The binder covers an exposed edge strand of the target, along with the loops and helix surface beside it. The first strand of the binder lines up against that edge and pairs with it backbone to backbone, while neighbouring strands reach over to the loops and helix. The target is the tRNA/rRNA methyltransferase SpoU type domain-containing protein from a Bacteroidota bacterium, and the sequence shown may be one domain of it. Proteins of this family typically methylate RNA. The complexes here are computer models, and every binding outcome is a prediction drawn from them, not a measurement.

Target sequence: MCTTATSQGVVMVARMFEERACRGRVVALDGVTDPGNVGTIIRTAAWFGCTDLVLSDGCVDIYNPKVVRASAGALAALNIVRRASIAEFLDAHPHLQPVIAVAHDGVAPASIEPPENWCLVVGSEAHGVSAELLRRPAVNVTIPGLVSAVESLNAAVAASIILYALNAQT

Starting binder, a minibinder of 69 residues: MLLIIINAPDEDGIPIVVVARVVDGEVTVLSEEPDETSAYIKDGKVYINVRDWEYIVDIDTEEVSDRRR

Modelled complex:
């Protein structure tokens, strides 16, 4: 990847493999609309060596300037599938263990035994992960809170904690 | 394949972002930038026009330059 400052801005050029197969460390965003959250999740996914990003039709446009800036250039590091059905994506990739971030009734991140191949699903802050996806077999993960005054974590923060847990075994 | 991301201010300081993909000698603009954005390939170079400016990327060397149109 190459970054060049020109007289009229910054240009990034990345050479990527054509026809790249899904490599088994996937983040799927189900209706995440906040550009800051999406950009942060992209950057964190790249930081932890995720290979693929899947976005449902309800997600903010990842090429929105705010998303691009918040991702800090990490956009080029991921194989990106836009306007996807996450359910159909999971059906096409049965080797991926679905891991779904949920507000309640999931296992703690520390109790995850990370498989070799997984797909982390992160839902919208307003509605969480869609009911269709919640009905599927998956490892549901809940980040435990210690105080009742906070109802939920920011989506990007939650994703980052779970990504750390999925990649903690080295 | 090349992914080209242009992040530039406009005259009013509002950011302009263009994302283009080059596969098999064809360039596609992936960002939904509305006006005055176009791209083409000629003689091993990608030309991406953004308003009053043209960005030029050599496909083999990945060298970048720009010029006023």

In the model of the starting binder, backbone hydrogen bonds join binder residues Met1, Leu3, Ile5 and Asn7 to target residues Met16, Ala14, Met12 and Val10. Binder Tyr55 uses its side chain to hydrogen-bond the backbone of target Gln8, and binder Glu62 forms a salt bridge with target Arg15. Binder Val17, Val19 and Leu30 lie over target Tyr63, Pro65 and Val68. Each candidate below is compared with the parent sequence, meaning the best design so far.

What verdict would you give Ile5→Met with Glu36→Arg for binding the target?

Result: Favourable; predicted binding goes up by a large margin, and both substitutions join the parent sequence. Residue 5 sits in the binder's first strand and keeps its backbone hydrogen bond to target Met12. The isoleucine side chain has no listed contact, whereas the methionine rests against target Met12 and Val68, probably because it is longer and more flexible. Residue 36 lies in a loop and touches nothing on the target before or after. Since the two changes arrive together, the gain cannot be assigned to either one.

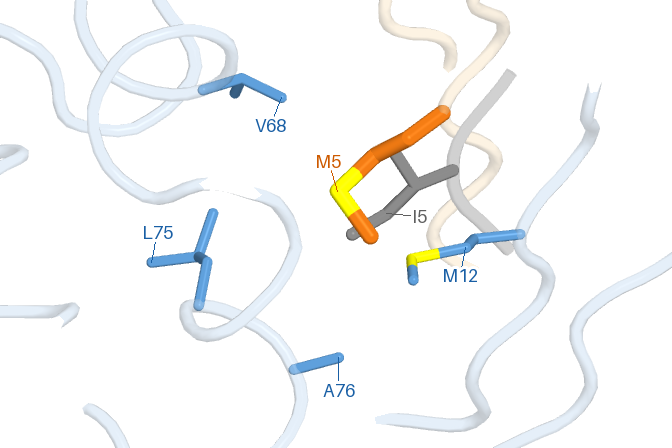
Close-up of Ile5→Met, with the old side chain in gray, the new one in orange and target residues Met12, Val68, Leu75 and Ala76 in blue. Each close-up shows one of several predicted models, with close polar atoms joined by dashes; a bond that most other predictions lack is treated as absent in the text.

Good or bad for binding: Leu30→Ile with Glu62→Lys?

Result: Bad; predicted binding drops, and the parent sequence stands. Binder Glu62 lies against target Val13 and forms a salt bridge with target Arg15. Lysine still touches Val13, and adds Cys2, but it places a positive charge near the positive Arg15, which is a likely source of trouble. Isoleucine at position 30 keeps the leucine's contact with target Pro65 and loses the one with Tyr63. The separate costs are not resolved.

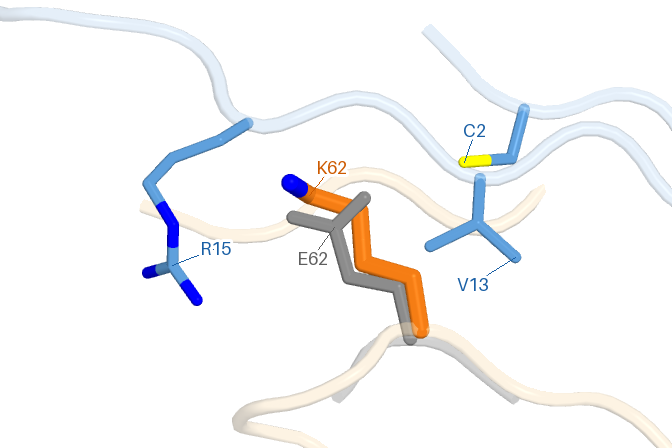
Close-up of Glu62→Lys near target residues Cys2, Val13 and Arg15.

Identify the impact of Met1→Ile, Leu3→Thr and Asp66→Ser on the binding strength of this binder.

Result: Binding strength is predicted to decrease greatly, so none of the three is kept. In the parent sequence, Met1 and Leu3 pair with the target strand and cover target Met16 and Tyr63, while Asp66 hydrogen-bonds target Thr6 and Ser7. With all three replaced, the model no longer settles on a reliable placement, so there are no new contacts to read. Threonine is smaller and more polar than leucine, which may weaken the greasy contact at position 3, but the blame cannot be divided.

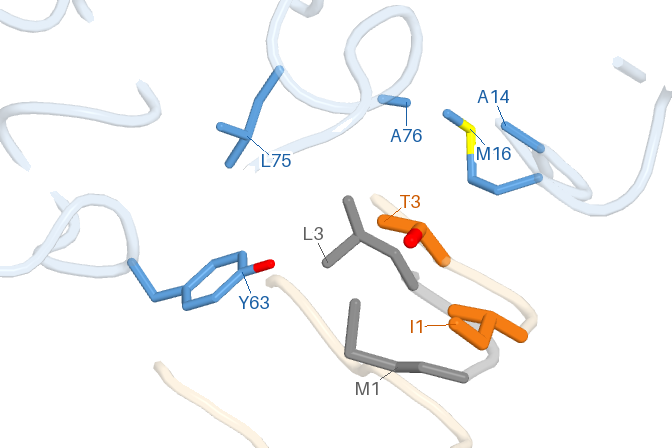
Close-up of Leu3→Thr and Met1→Ile near target residues Ala14, Met16, Tyr63, Leu75 and Ala76.

Does the set Leu3→Phe, Ile6→Leu and Tyr55→Leu disrupt the binder's association with the target?

Result: Yes, association is predicted to be severely disrupted, and the parent sequence is unchanged. Phe3 keeps the backbone bond to target Ala14 and the contact with Tyr63, but loses Met16. Leu6 has only marginal contact with the target, where Ile6 sat firmly against Val11. Leu55 still meets Val11 but cannot replace the tyrosine's hydrogen bond to the Gln8 backbone, because its side chain has no polar group. That loss is a plausible contributor, though not an isolated one.

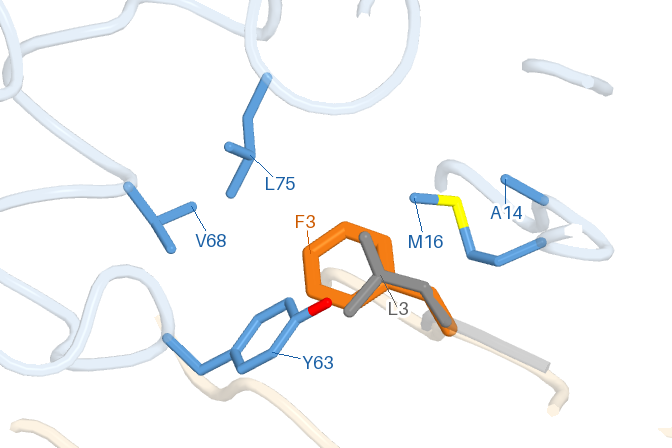
Close-up of Leu3→Phe near target residues Ala14, Met16, Tyr63, Val68 and Leu75.

What verdict would you give Ile6→Val for binding the target?

Result: Unfavourable; predicted binding goes down, and isoleucine stays. This candidate tests position 6 alone. Both side chains rest against target Val11, so the kind of contact is the same. Valine is smaller, and probably fills the space less well. Elsewhere, binder Val17 loses its contact with target Val68.

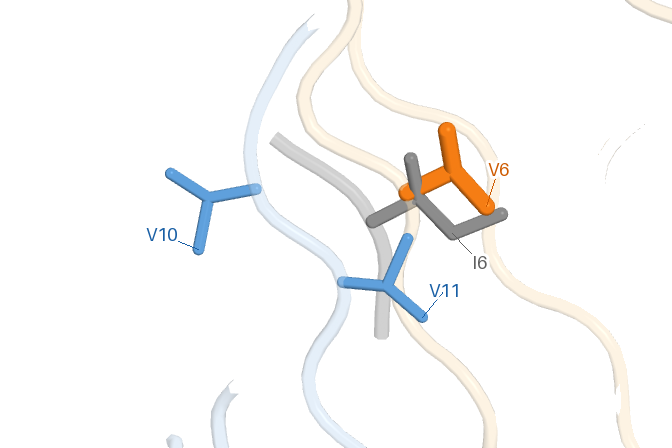
Close-up of Ile6→Val near target residues Val10 and Val11.

Good or bad for binding: Leu30→Gln?

Result: Good; predicted binding improves, and Gln30 enters the parent sequence. Leu30, in the binder's third strand, touches target Tyr63 and Pro65 through greasy contact only. Glutamine keeps Pro65, gives up the packing against Tyr63, and gains side-chain hydrogen bonds to target Asp61 and to the backbone of Tyr63. With no other substitution present, the gain belongs to this change. A polar side chain likely suits this spot because polar partners are within reach.

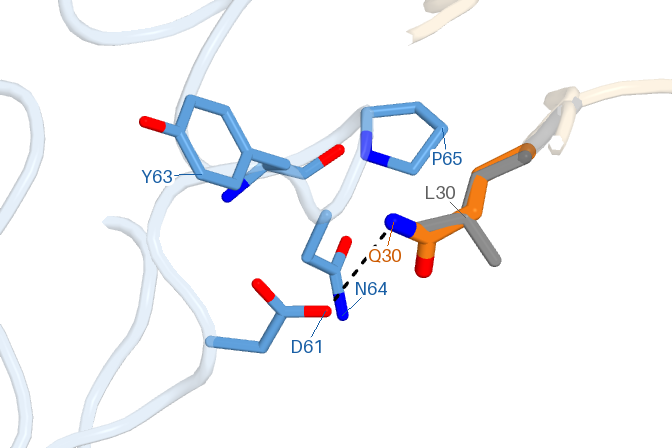
Close-up of Leu30→Gln near target residues Asp61, Tyr63, Asn64 and Pro65.

Identify the impact of Arg51→Tyr on the binding strength of this binder.

Result: Binding strength is predicted to be essentially unaffected, and Arg51 is retained. Residue 51 lies in a loop, and neither arginine nor tyrosine makes a lasting contact with the target. That fits a flat result. The model does lose the hydrogen bond from Gln30 to the Tyr63 backbone, without any clear predicted cost.

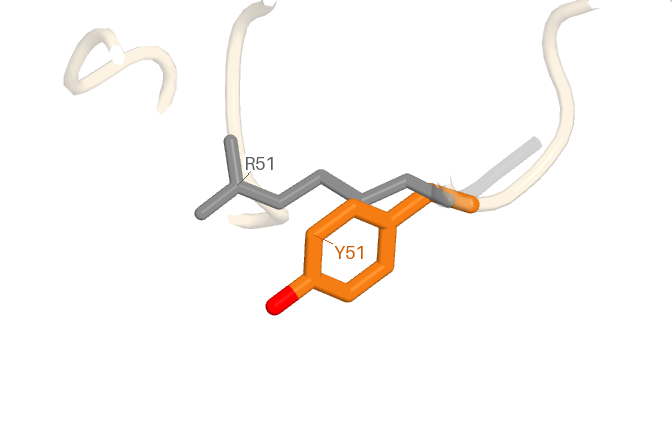
Close-up of Arg51→Tyr, where no target residue is close enough to be drawn.

Does the set Leu2→Phe, Tyr55→Trp and Asp60→Phe disrupt the binder's association with the target?

Result: Yes, association is predicted to be disrupted, and the parent sequence carries on. Phe2 touches the same target residues as Leu2, namely Val13 and Arg15. Trp55 stays aromatic and keeps Gln8 and Val11, but it trades the hydrogen bond to the Gln8 backbone for one to Thr6. Asp60 only grazes target Arg15, and Phe60 has no steady contact at all. The lost bond to Gln8 may matter, but three changes together leave the cause open.

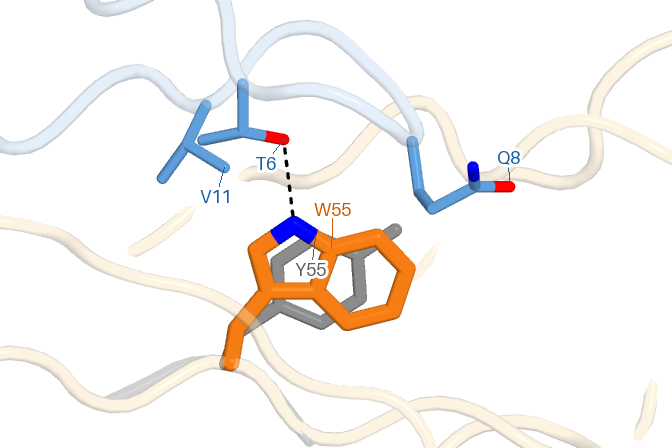
Close-up of Tyr55→Trp near target residues Thr6, Gln8 and Val11.

What verdict would you give Arg21→Gln with Gln30→Arg for binding the target?

Result: Unfavourable; predicted binding goes down, and neither substitution is kept. Gln21 still rests against target Tyr63 and removes a positive charge that sat near target Arg82. Arg30 exchanges glutamine's hydrogen bonds for a salt bridge with target Asp61, and covers both Tyr63 and Pro65. On paper these look like reasonable contacts, and they do not explain the decline. The only loss elsewhere is the packing of binder Asp66 against target Thr6.

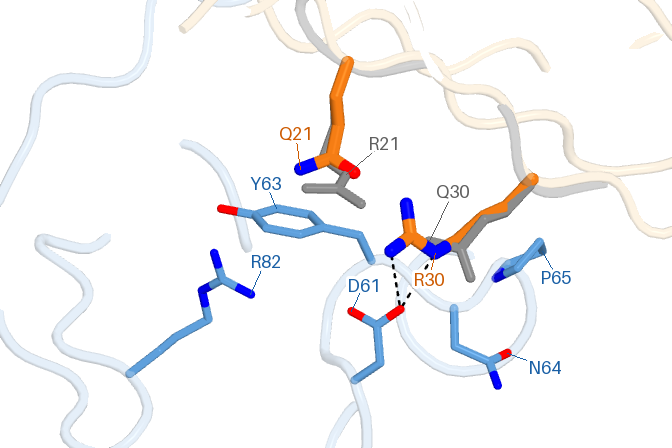
Close-up of Gln30→Arg and Arg21→Gln near target residues Asp61, Tyr63, Asn64, Pro65 and Arg82.

Good or bad for binding: Leu2→Glu?

Result: Bad; predicted binding falls, and Leu2 remains. In the first strand, Leu2 lies against target Val13 and Arg15. Glutamate gains a salt bridge with Arg15 but no longer covers Val13. The inference is that the new charge pairing does not repay the lost greasy contact. Binder Asp60 gains a backbone hydrogen bond to Arg15, while Gln30 loses its bond to the Tyr63 backbone.

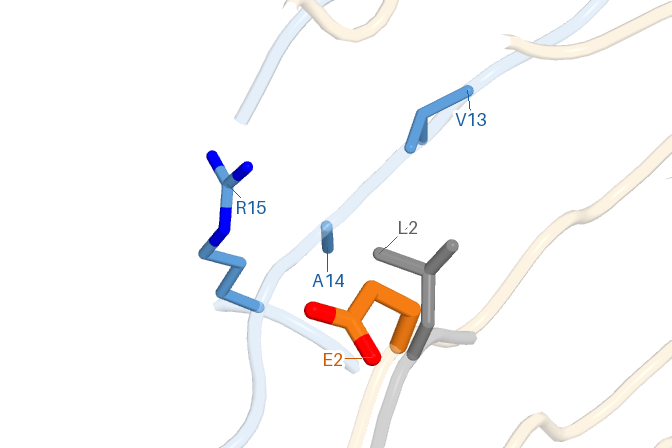
Close-up of Leu2→Glu near target residues Val13, Ala14 and Arg15.

Identify the impact of Met1→Phe, Leu3→Phe and Glu32→Leu on the binding strength of this binder.

Result: Binding strength is predicted to decrease, and all three are dropped. Phe1 keeps the contacts of Met1, and Phe3 even adds target Met12 and Val68 to those of Leu3. At position 32, however, leucine cannot carry the negative charge that gives Glu32 its salt bridge with target Arg69, and it touches Lys66 instead. That is a likely part of the loss, though the trio cannot be separated. Contacts made by binder Leu2, Pro15 and Val17 also thin out.

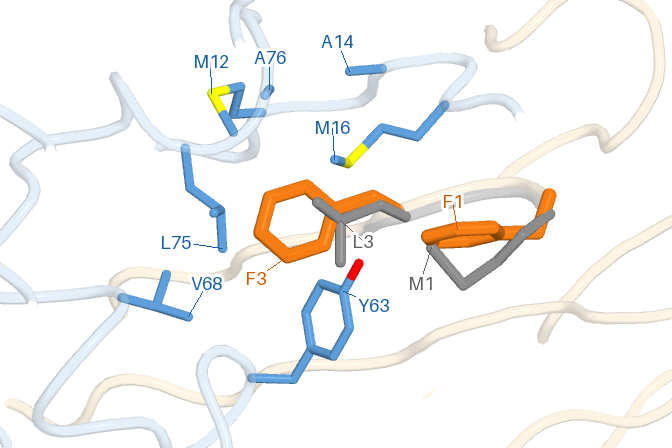
Close-up of Leu3→Phe and Met1→Phe near target residues Met12, Ala14, Met16, Tyr63, Val68, Leu75 and Ala76.

Does the set Asn7→Phe, Arg21→Gln and Thr61→Ser disrupt the binder's association with the target?

Result: No, association is predicted to be promoted, and all three substitutions enter the parent sequence. Asn7 meets the target only through its backbone bond to Val10. Phe7 keeps that bond and lays a large aromatic side chain against target Met12, Val68 and Ala72, a natural match for a greasy patch. Gln21 keeps its contact with Tyr63 without the arginine's charge near Arg82, and residue 61 touches nothing in either form. Phe7 shows the largest change in contacts, but this candidate alone does not prove that it drives the gain.

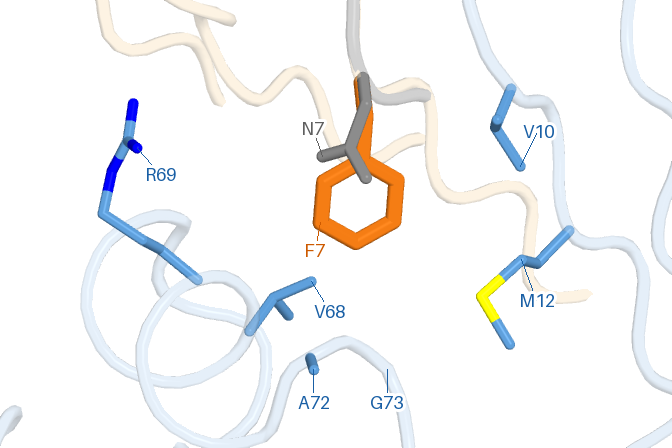
Close-up of Asn7→Phe near target residues Val10, Met12, Val68, Arg69, Ala72 and Gly73.

What verdict would you give Phe7→Gln, Val19→Trp and Asp60→Trp together for binding the target?

Result: Unfavourable; predicted binding goes down sharply, and the parent sequence is kept. Phe7 covers target Met12, Val68 and Ala72, and Val19 sits against Tyr63, Pro65 and Val68. After the changes, the model cannot place the binder dependably, so no new contacts can be described. Putting polar glutamine on a greasy patch and bulky tryptophan in place of a compact valine are both plausible problems, but neither is isolated.

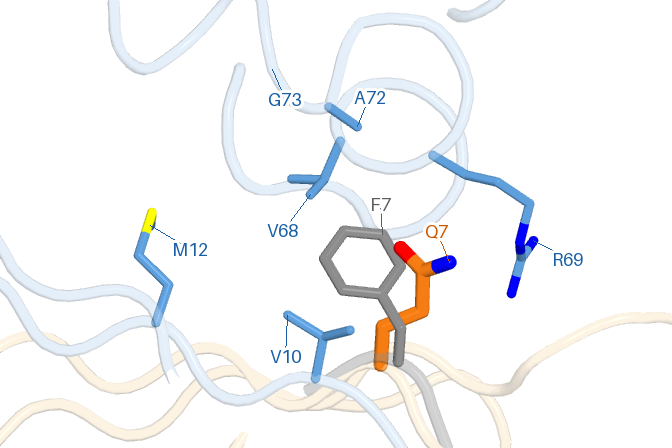
Close-up of Phe7→Gln near target residues Val10, Met12, Val68, Arg69, Ala72 and Gly73.

Good or bad for binding: Leu2→Val with Met5→Leu?

Result: Neither good nor bad; predicted binding is about level, and the parent sequence is not replaced. Val2 keeps target Arg15 but loses Val13. Leu5 keeps the backbone bond and the contacts with Met12, Val68 and Gly73, losing only Leu75. All the side chains involved are greasy, which may be why the pair is tolerated. Opposing effects could also be cancelling out.

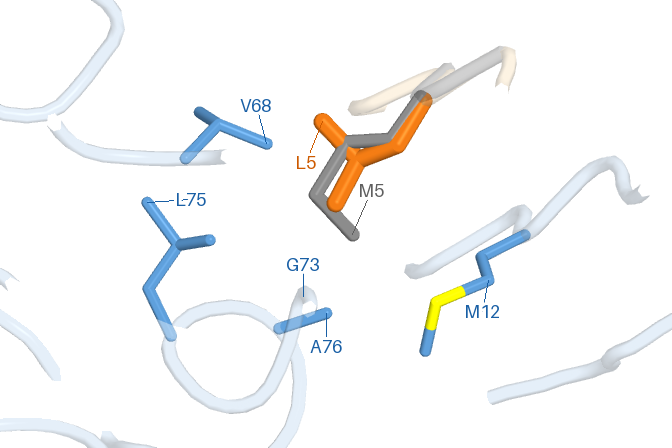
Close-up of Met5→Leu near target residues Met12, Val68, Gly73, Leu75 and Ala76.

Identify the impact of Met5→Ile, Phe7→Trp and Val50→Thr on the binding strength of this binder.

Result: Binding strength is predicted to decrease, and none of the three is adopted. Ile5 still reaches target Met12 and Val68 but loses Gly73 and Leu75. Trp7 remains aromatic, yet it shifts its contacts to Val10, Met12 and Gly73, leaving Val68 and Ala72. Residue 50 has no target contact in either form. The smaller reach of isoleucine and the larger bulk of tryptophan may both contribute, in unknown shares.

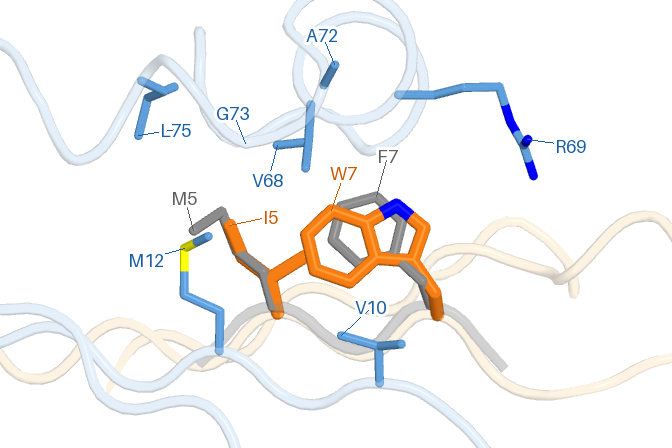
Close-up of Phe7→Trp and Met5→Ile near target residues Val10, Met12, Val68, Arg69, Ala72, Gly73 and Leu75.

Does Phe7→Asn disrupt the binder's association with the target?

Result: Yes, association is predicted to be disrupted, and Phe7 stays. This candidate puts back the original residue at position 7 and changes nothing else. The backbone bond to target Val10 survives, but the side-chain contacts with Met12, Val68 and Ala72 vanish, as does the touch of binder Met5 on Gly73. So the phenylalanine itself is predicted to help in this parent sequence, probably by offering a greasy surface that small, polar asparagine lacks.

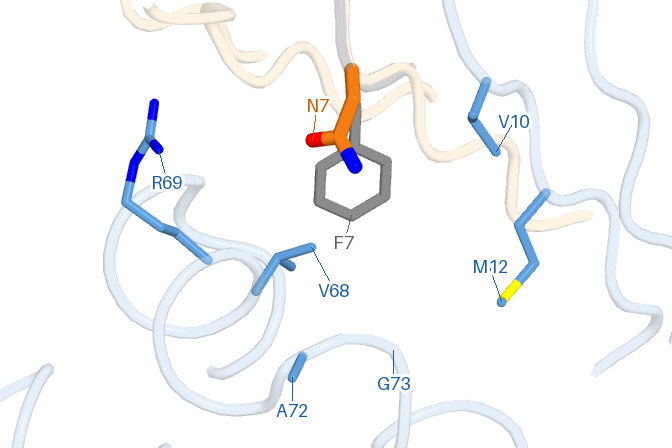
Close-up of Phe7→Asn near target residues Val10, Met12, Val68, Arg69, Ala72 and Gly73.

What verdict would you give Leu3→Pro, Glu62→Lys and Asp66→Tyr together for binding the target?

Result: Unfavourable; predicted binding goes down by a large margin, and the parent sequence survives intact. Pro3 keeps the modelled backbone bond to target Ala14 but loses the side-chain contacts with Met16 and Leu75. Lys62 carries the wrong charge for a salt bridge with target Arg15. Tyr66 touches Thr6 and Gln8 but drops the aspartate's hydrogen bonds to Thr6 and Ser7. Several useful contacts go at once, and their individual weights remain unknown.

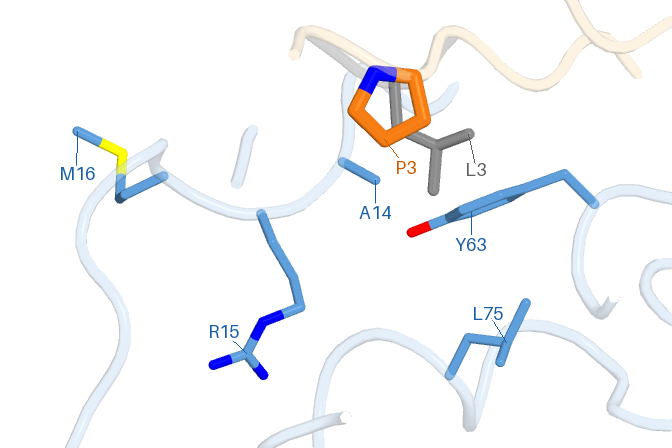
Close-up of Leu3→Pro near target residues Ala14, Arg15, Met16, Tyr63 and Leu75.

Good or bad for binding: Phe7→Leu?

Result: Bad; predicted binding drops, and Phe7 is retained. Leucine is greasy too, and the backbone bond to target Val10 holds, but its side chain touches only Val10. The contacts with Met12, Val68 and Ala72 are gone, along with that of binder Met5 on Gly73. Greasiness alone therefore seems insufficient here; the larger aromatic ring probably covers more of the patch.

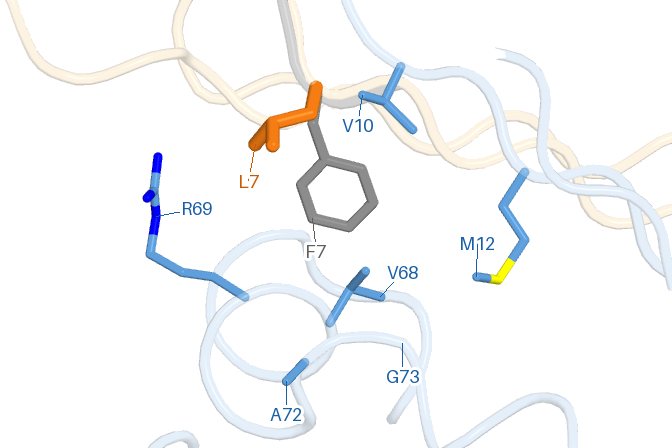
Close-up of Phe7→Leu near target residues Val10, Met12, Val68, Arg69, Ala72 and Gly73.

The best design overall is the last parent sequence, which carries Ile5→Met, Asn7→Phe, Arg21→Gln, Leu30→Gln, Glu36→Arg and Thr61→Ser. Its predicted binding is far stronger than that of the starting binder, and its modelled interface is confident.

Best binder sequence: MLLIMIFAPDEDGIPIVVVAQVVDGEVTVQSEEPDRTSAYIKDGKVYINVRDWEYIVDIDSEEVSDRRR

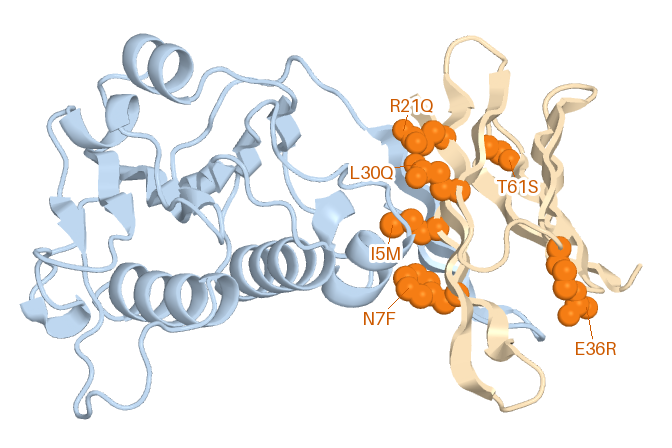
The whole complex, with the target in pale blue, the binder in pale orange and the side chains that differ from the start as orange spheres.

What does this target want from a binder? The predictions favor a first strand that pairs with the target's edge strand and presents greasy side chains. Position 7 gives the clearest lesson: phenylalanine beats both asparagine and leucine in single substitutions, and candidates with tryptophan or glutamine there also fall, though in company. Position 6 favors isoleucine over valine. Position 2 favors leucine over glutamate, even though glutamate can pair with target Arg15. Methionine suits position 5, but its benefit is never isolated, and leucine may serve as well. Leucine at position 3 looks worth keeping, since every candidate that replaces it declines, always alongside other changes.

Around this greasy core, polar groups need matching partners. Glutamine at position 30 is predicted to outdo leucine, with target Asp61 and the Tyr63 backbone within reach. Tyr55 reaches the Gln8 backbone, Glu62 pairs with Arg15, Glu32 pairs with Arg69, and Asp66 bonds Thr6 and Ser7. Replacing any of these four accompanies a predicted loss, but never as a lone change, so the advice to keep them is reasonable rather than proven.

The predictions advise against placing lysine near target Arg15, putting small or polar side chains over the patch formed by Met12, Val68 and Ala72, and assuming that a new salt bridge will repay lost greasy contact. The one loop position tested alone away from the target, residue 51, appears to matter little.